Researcher: The target is an ABM domain-containing protein from the PVC group, possibly just one domain of it: MIEIKTIAEFRVKGDQTEAFRSMLAGALVETRSFEGYKGVDIFEDQEKSVFYELSNWGSHSDYDRYLAWRTEQGIGDLLGPMLGGGFPEGFGVRKFEKADI

The starting binder is a nanobody, numbered sequentially along its chain: QVQLVESGGGLVQPGGSLRLSCAASGFDLFSALVGWFRQDPGKEREFVAALNWLLGYIAYADSVKGRFTISRDNAKNTLYLQMNNPKPEDTAVYYCARSSYLGAKLKEEDVDYWGQGTQVTVSS

The predicted pose of the binder on its target:
Amino acid sequence: MIEIKTIAEFRVKGDQTEAFRSMLAGALVETRSFEGYKGVDIFEDQEKSVFYELSNWGSHSDYDRYLAWRTEQGIGDLLGPMLGGGFPEGFGVRKFEKADI
Amino acid sequence: QVQLVESGGGLVQPGGSLRLSCAASGFDLFSALVGWFRQDPGKEREFVAALNWLLGYIAYADSVKGRFTISRDNAKNTLYLQMNNPKPEDTAVYYCARSSYLGAKLKEEDVDYWGQGTQVTVSS
């Protein structure tokens, strides 16, 4: 199993940033309890209204299972009103394996 | 190691059908944004179709909507492109692709692995 880091990008509508922050804080409670979770840091580009969620997971499958669970719980309906372009257009994620340096 | 191997190309008559396959190894199609591009000699590659199974979305280029269908067989870890009612302008080398970015669109700049391509020729 190879530990990974994910960088999720949320392009939030300018007038929805406070609602998005509140939603994300609540959602992270569940994220922190999910199997394979290793950590999370949130960064914001306030000028562009973009949030970056940098999270660590025990494996690719751990993260994929988590994202599948979020999708089943209706993350698209929850995020759609808040994202520029809606969901999934305003969302994306990259996964990275730790380099051996 | 990640590999994508296309097959099923060939000559097809207008109004017929052809199914392309892309056998994936080294990763699970379930967890990937994958799809098809095509290219005529001397032209830029053109997006054809994409499947994001994890997020539940399928996308098609306007030029193929209603005629082509993208699908997968999870047990075989294989991606398909069903080409119905092909036209001469569909003649191209078809490439299977995987994105390094899980989002709504399969952009050529995000592709981290390509197949070697399979030729489709639609007779005039």

Where does it sit?

Modeller: Its site spans a helical surface around target D64, L67 and A68, a loop around P88 and E89, and strands carrying E9 and F91 to R94. Binder CDR1 and CDR2 meet the helical surface, while CDR3 follows the strands and loop. All structures here are computed, and each change in binding is a model's estimate rather than a measurement.

Researcher: In CDR3, S100 hydrogen-bonds to target R94. What does S100T do?

Modeller: It is predicted to be neutral. Threonine keeps a hydroxyl and the bond to R94, though binder Y101 stops packing on target V93. The parent sequence, meaning the best so far, stays the same.

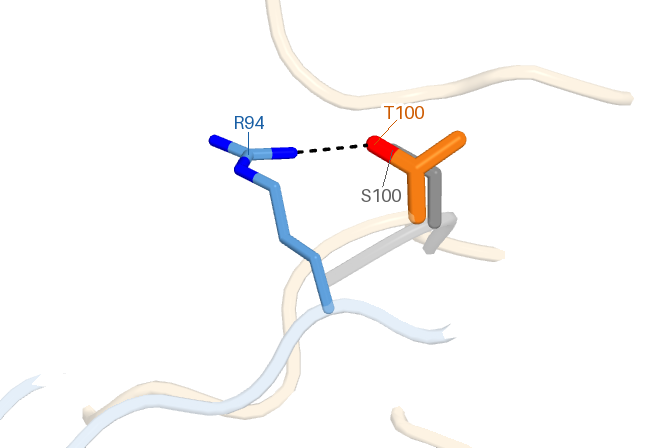
S100T is shown beside target R94, with the old side chain gray, the new one orange and target residues blue. Throughout, dashed lines are the polar contacts of just the one model drawn; the text follows the consensus of the predictions, so the two can differ.

Researcher: Y101 hydrogen-bonds to target E9 and packs on G92, V93 and R94. L102 packs on V93 and pairs with it backbone to backbone. What about Y101E+L102Y?

Modeller: The pair is predicted to be strongly deleterious, and the binder has no reliable placement. Glutamate removes a ring and may repel E9, while tyrosine may crowd the strand, but their effects cannot be separated.

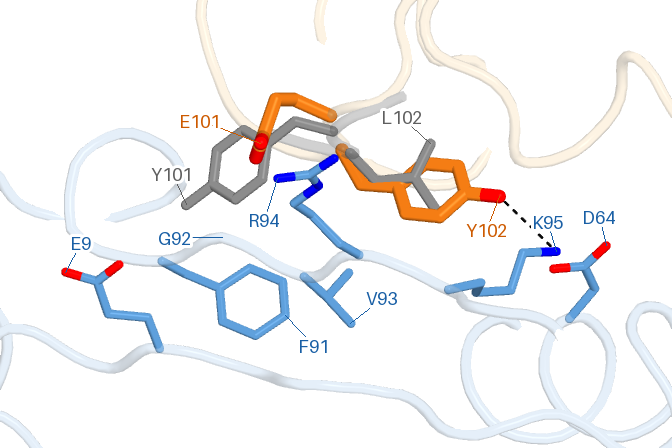
Y101E+L102Y is shown with target E9, D64 and F91 to K95.

Researcher: D110, also in CDR3, forms a salt bridge with target R94. And D110L?

Modeller: That is predicted to be strongly deleterious, leaving the docking uncertain. Leucine cannot pair with arginine's positive charge, which probably costs the loop an anchor.

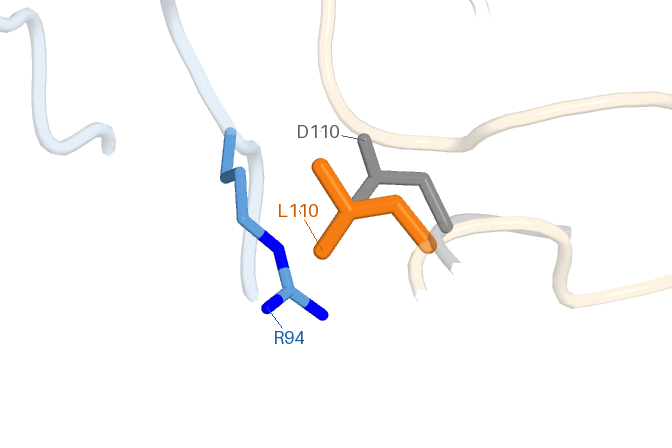
D110L is shown with target R94.

Researcher: CDR3's A104 rests against target P88 and E89. How does A104L fare?

Modeller: It is predicted to be highly deleterious, with no dependable model of the complex. A spot that fits a methyl group may lack room for leucine.

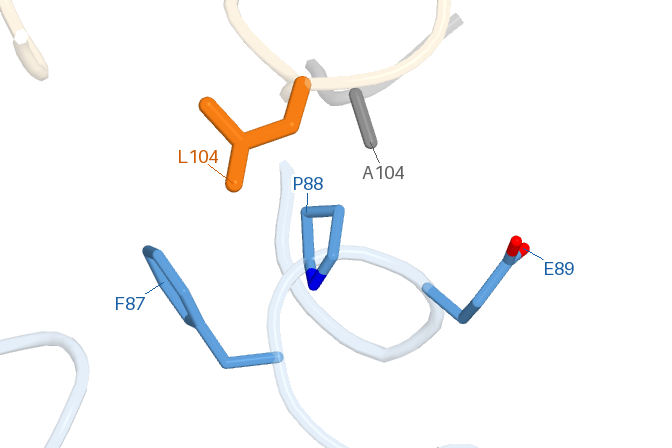
A104L is shown with target F87, P88 and E89.

Researcher: Its neighbour G103 only grazes target F91 and G92. What happens with G103D?

Modeller: This mutation is predicted to be strongly deleterious, and no clear binding mode emerges. Glycine may allow a close approach or a backbone turn that a charged side chain disrupts.

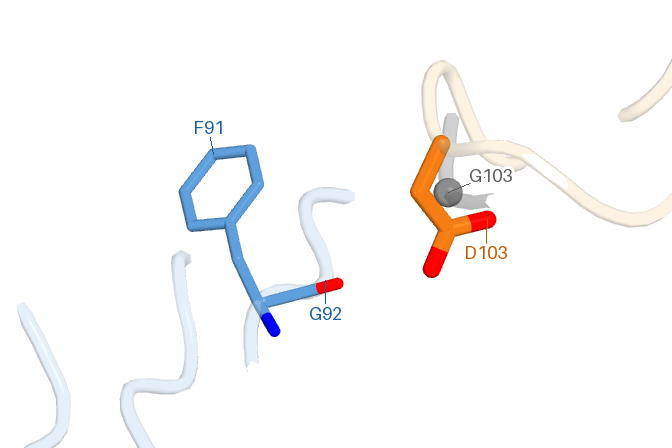
G103D is shown with target F91 and G92.

Researcher: Y57 in CDR2 brushes target P88, and D110 has its bridge to R94. What of Y57M+D110Y?

Modeller: The variant is predicted to be deleterious, and its position on the target is uncertain. Losing the acid is a plausible cause, as with D110L, though methionine may also matter.

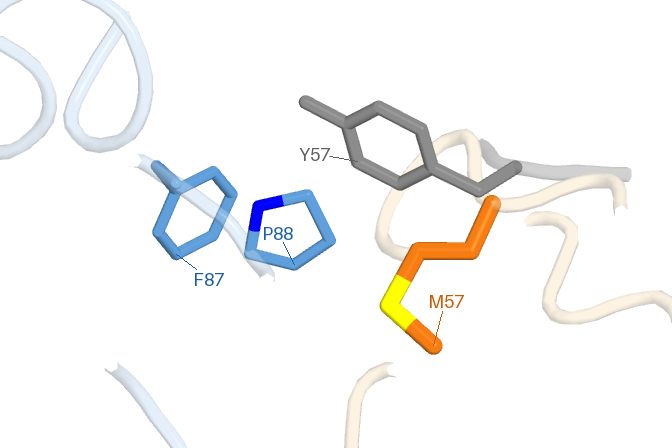
The Y57M mutation is shown with target F87 and P88.

Researcher: Would A104V suit alanine's place against target P88 and E89?

Modeller: It is predicted to be strongly deleterious, again without a trustworthy placement. Valine is smaller than leucine but branches next to the backbone, so it probably still crowds the loop.

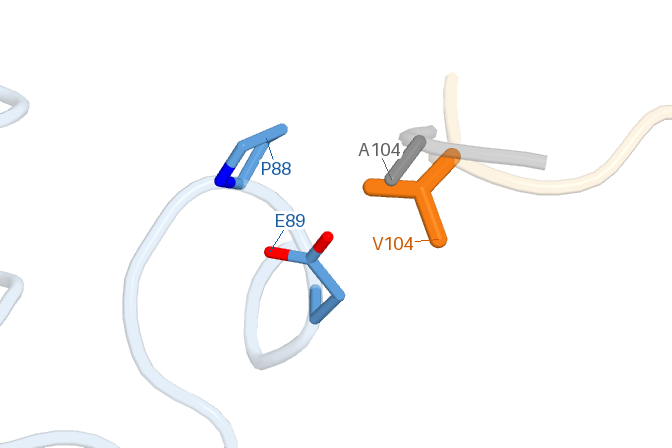
A104V is shown with target P88 and E89.

Researcher: G56 in CDR2 has no consistent contact with the target. What does G56R do?

Modeller: G56R is predicted to be beneficial and enters the parent sequence. Arginine packs on target T71 and forms a salt bridge with E72, while binder L54's backbone gains a hydrogen bond to T71. The long, positive side chain appears to extend the interface along the helix.

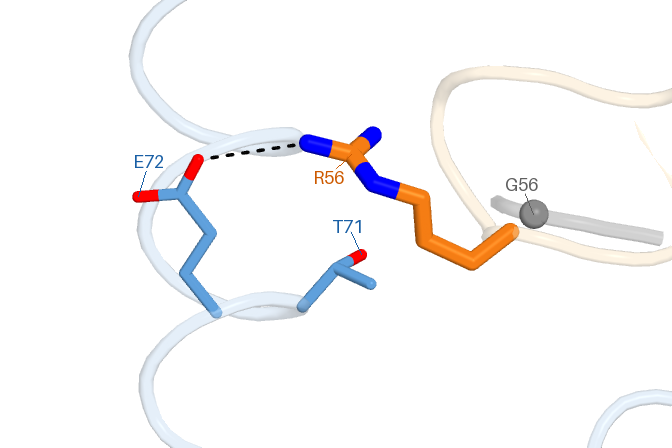
G56R is shown with target T71 and E72.

Researcher: Besides that backbone bond, CDR2's L54 now packs on target D64, L67 and A68. How about L54W?

Modeller: It is predicted to be deleterious. Tryptophan lies against target L67, T71 and F91 instead, and the backbone bond goes. Binder R56 also loses its packing on T71, and Y57 its packing on P88, suggesting that the large ring displaces CDR2.

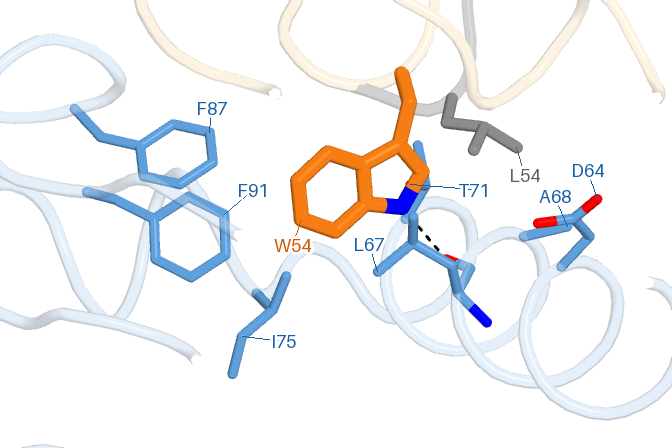
L54W is shown among target D64, L67, A68, T71, I75, F87 and F91.

Researcher: In this parent sequence, Y101 packs on target G92, V93 and R94. What about Y101F?

Modeller: Removing the hydroxyl is predicted to be deleterious. Phenylalanine keeps the same packing, so the contacts do not explain it. The hydroxyl reaches target E9 in the starting design, and that option may still matter.

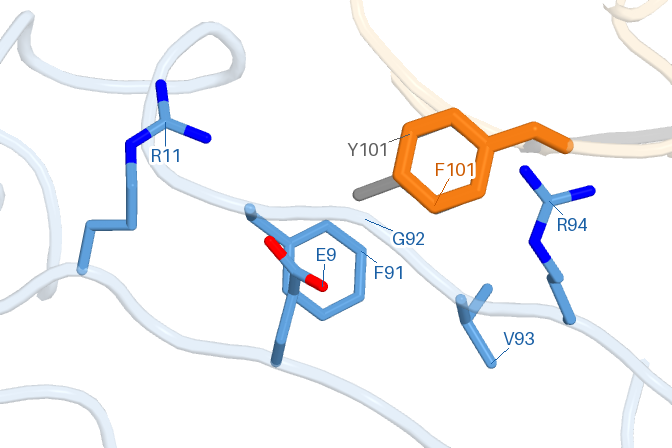
Y101F is shown with target E9, R11 and F91 to R94.

Researcher: L54 sits on the helix, and L55 packs on target L67 and F91. What does L54Q+L55N give?

Modeller: Together they are predicted to be deleterious. Glutamine only skims target A68 and T71, and asparagine makes no lasting contact, although binder W53 now packs on target F87 and F91. Polar amides probably cover this greasy patch poorly, but neither mutation is isolated.

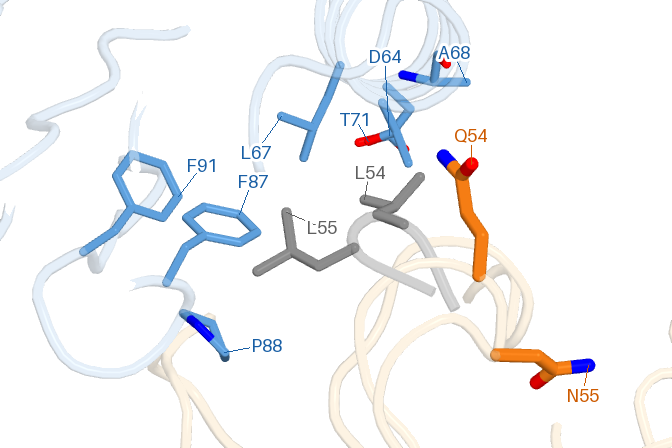
L54Q+L55N is shown with target D64, L67, A68, T71, F87, P88 and F91.

Researcher: S100 still hydrogen-bonds to target R94. What does S100T do with R56 present?

Modeller: Here it is predicted to be strongly beneficial, and it joins the parent sequence. The R94 bond remains, and binder Y101 regains its hydrogen bond to target E9. Threonine's branch may steady CDR3. That E9 bond is already present in the starting design, which could be why the same mutation is neutral there.

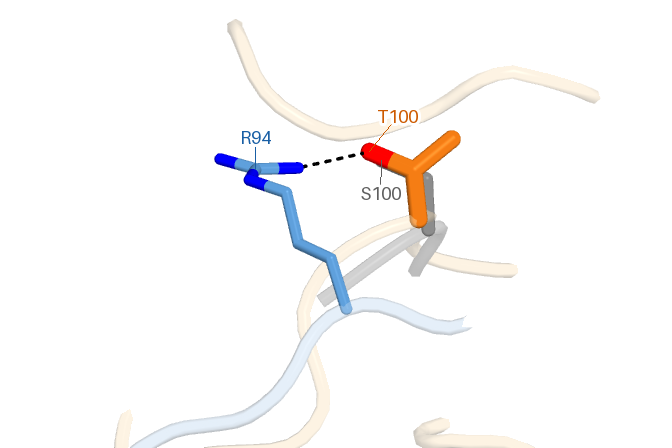
S100T is shown with target R94 in the binder carrying R56.

Researcher: L54 now packs on target D64 and L67, with its backbone bonded to T71. And L54T?

Modeller: That variant is predicted to be strongly deleterious. Threonine packs on L67 and A68 but loses the T71 bond. Also gone are binder S31's backbone bond to target K95, L55's packing on F87 and R56's bridge to E72. A shorter side chain may seat the binder differently.

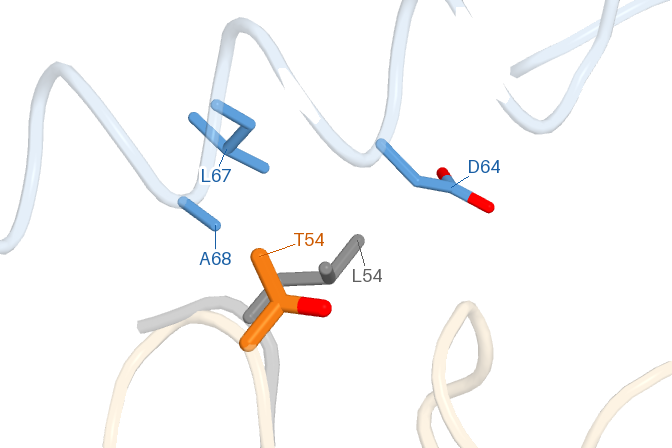
L54T is shown with target D64, L67 and A68.

Researcher: What about L54S, replacing the same leucine on target D64 and L67?

Modeller: Serine is predicted to be highly deleterious, and the complex cannot be modelled with confidence. It probably offers too little nonpolar surface to cover L67.

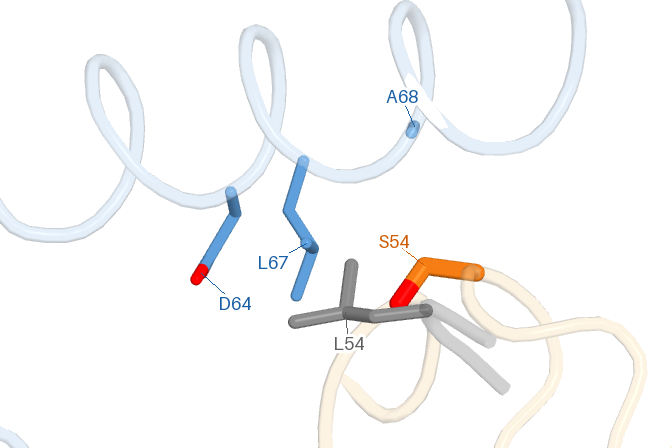
L54S is shown with target D64, L67 and A68.

Researcher: A104 still packs on target P88 and E89. How does A104S compare?

Modeller: It is predicted to be deleterious. Serine keeps only the P88 contact. Binder K105 gains a salt bridge to target E89, but Y57 loses a hydrogen bond to E89 and Y101 its bond to E9. Even a small polar group seems to disturb this fit.

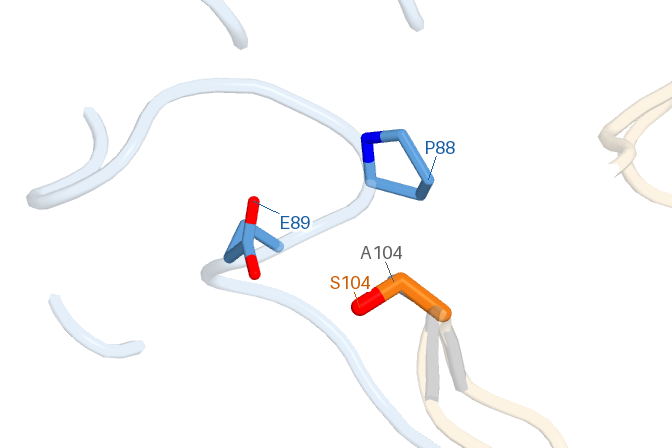
A104S is shown with target P88 and E89.

Researcher: L54 has its helix contacts, while L102 pairs with target V93's backbone and packs on V93 and K95. What of L54I+L102D?

Modeller: The combination is predicted to be strongly deleterious. Isoleucine keeps leucine's contacts and adds target A68. Aspartate keeps the backbone pairing but trades packing for a salt bridge with K95, and binder K105 settles on target E89. Meanwhile binder S31 loses its K95 bond, and Y101 loses both its E9 bond and its G92 packing. The new charge pair may not repay a disturbed strand contact, though either mutation could be responsible.

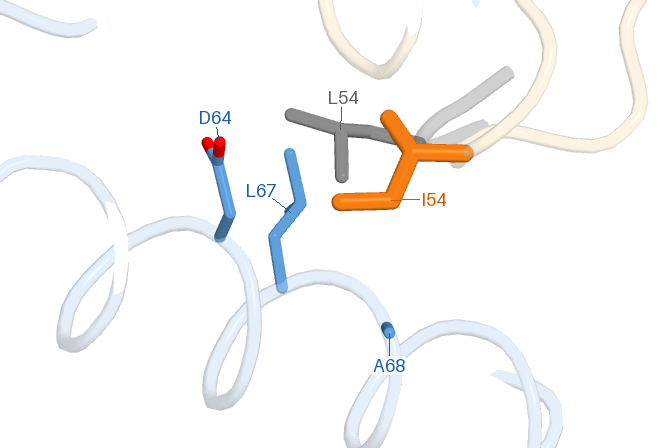
The L54I mutation is shown with target D64, L67 and A68.

Researcher: Y57 packs on target P88 and hydrogen-bonds to E89. What does Y57D do?

Modeller: Y57D is predicted to be strongly deleterious. Aspartate hardly reaches P88, and binder L55, Y101 and L102 lose contacts with target F87, E9 and K95 respectively. It removes a ring from the proline and probably puts like charges together near E89.

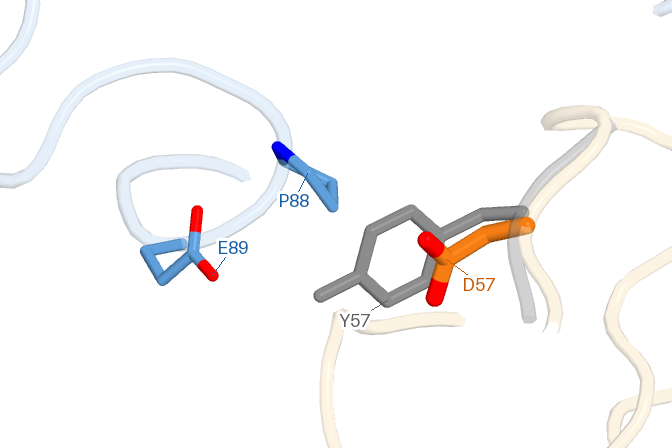
Y57D is shown with target P88 and E89.

Researcher: A32 in CDR1 has no stable target contact, and Y57 has those with P88 and E89. What about A32Y+Y57H?

Modeller: The pair is predicted to be beneficial, so both enter the parent sequence. Y32 lightly touches target H60, H57 packs on P88 without the E89 bond, and binder Y101 gains a hydrogen bond to target R11. Histidine may work because it keeps a ring on the proline, but neither mutation can take the credit alone.

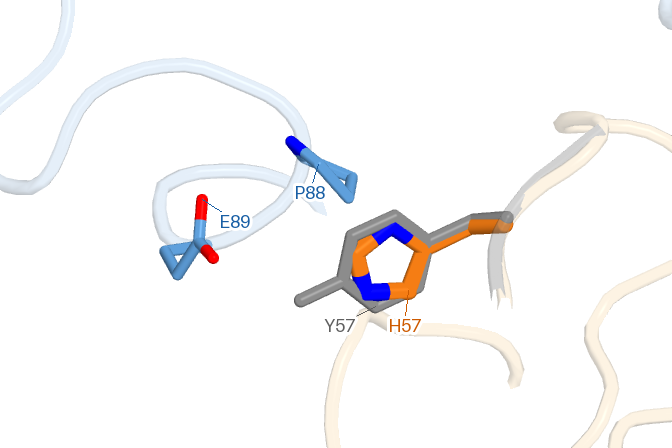
The Y57H mutation is shown with target P88 and E89.

Researcher: A104 packs on target P88 and E89 here too. How does A104V fare in this background?

Modeller: It is predicted to be strongly deleterious. Valine keeps both contacts, yet binder L55 loses target F87, and Y101 loses its bonds to E9 and R11. The extra bulk probably shifts the surrounding loops.

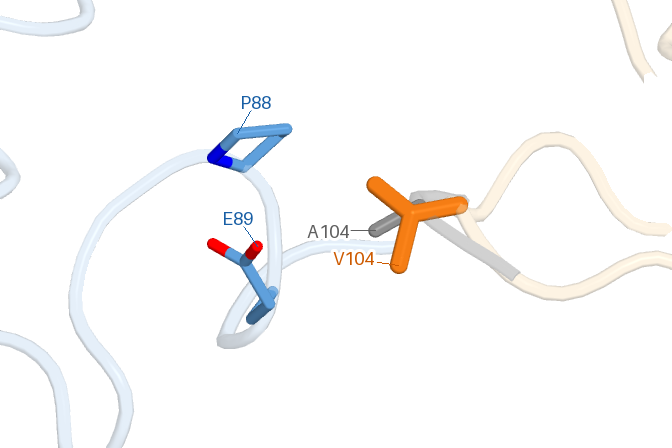
A104V is shown with target P88 and E89 in the binder carrying Y32 and H57.

Researcher: Which design is best overall?

Modeller: The one carrying A32Y+G56R+Y57H+S100T, which has a confidently modelled interface and is predicted to bind far better than the start: QVQLVESGGGLVQPGGSLRLSCAASGFDLFSYLVGWFRQDPGKEREFVAALNWLLRHIAYADSVKGRFTISRDNAKNTLYLQMNNPKPEDTAVYYCARSTYLGAKLKEEDVDYWGQGTQVTVSS

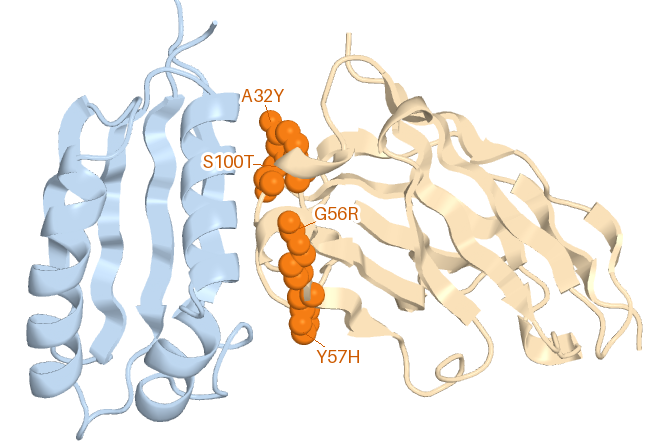
The final complex has the target in pale blue, the binder in pale orange and the side chains that differ from the start as orange spheres.

Researcher: So what does this target want from a binder?

Modeller: On the helix, the predictions favor leucines at binder 54 and 55, covering target L67 and nearby F87 and F91, with arginine at 56 reaching E72. S31 bridges target D64 and K95. Against target P88, they favor a ring at 57, with histidine accompanied by Y32, and alanine at 104.

Along the strands, they favor T100 and an acid at 110 to hold target R94, tyrosine at 101 to bond with E9 and R11, and glycine at 103. Leucine at 102 packs on V93 while their backbones pair.

They disfavor bulk or polarity at 104, small polar residues or tryptophan at 54, aspartate at 57 or 103, and loss of the hydroxyl at 101 or the charge at 110.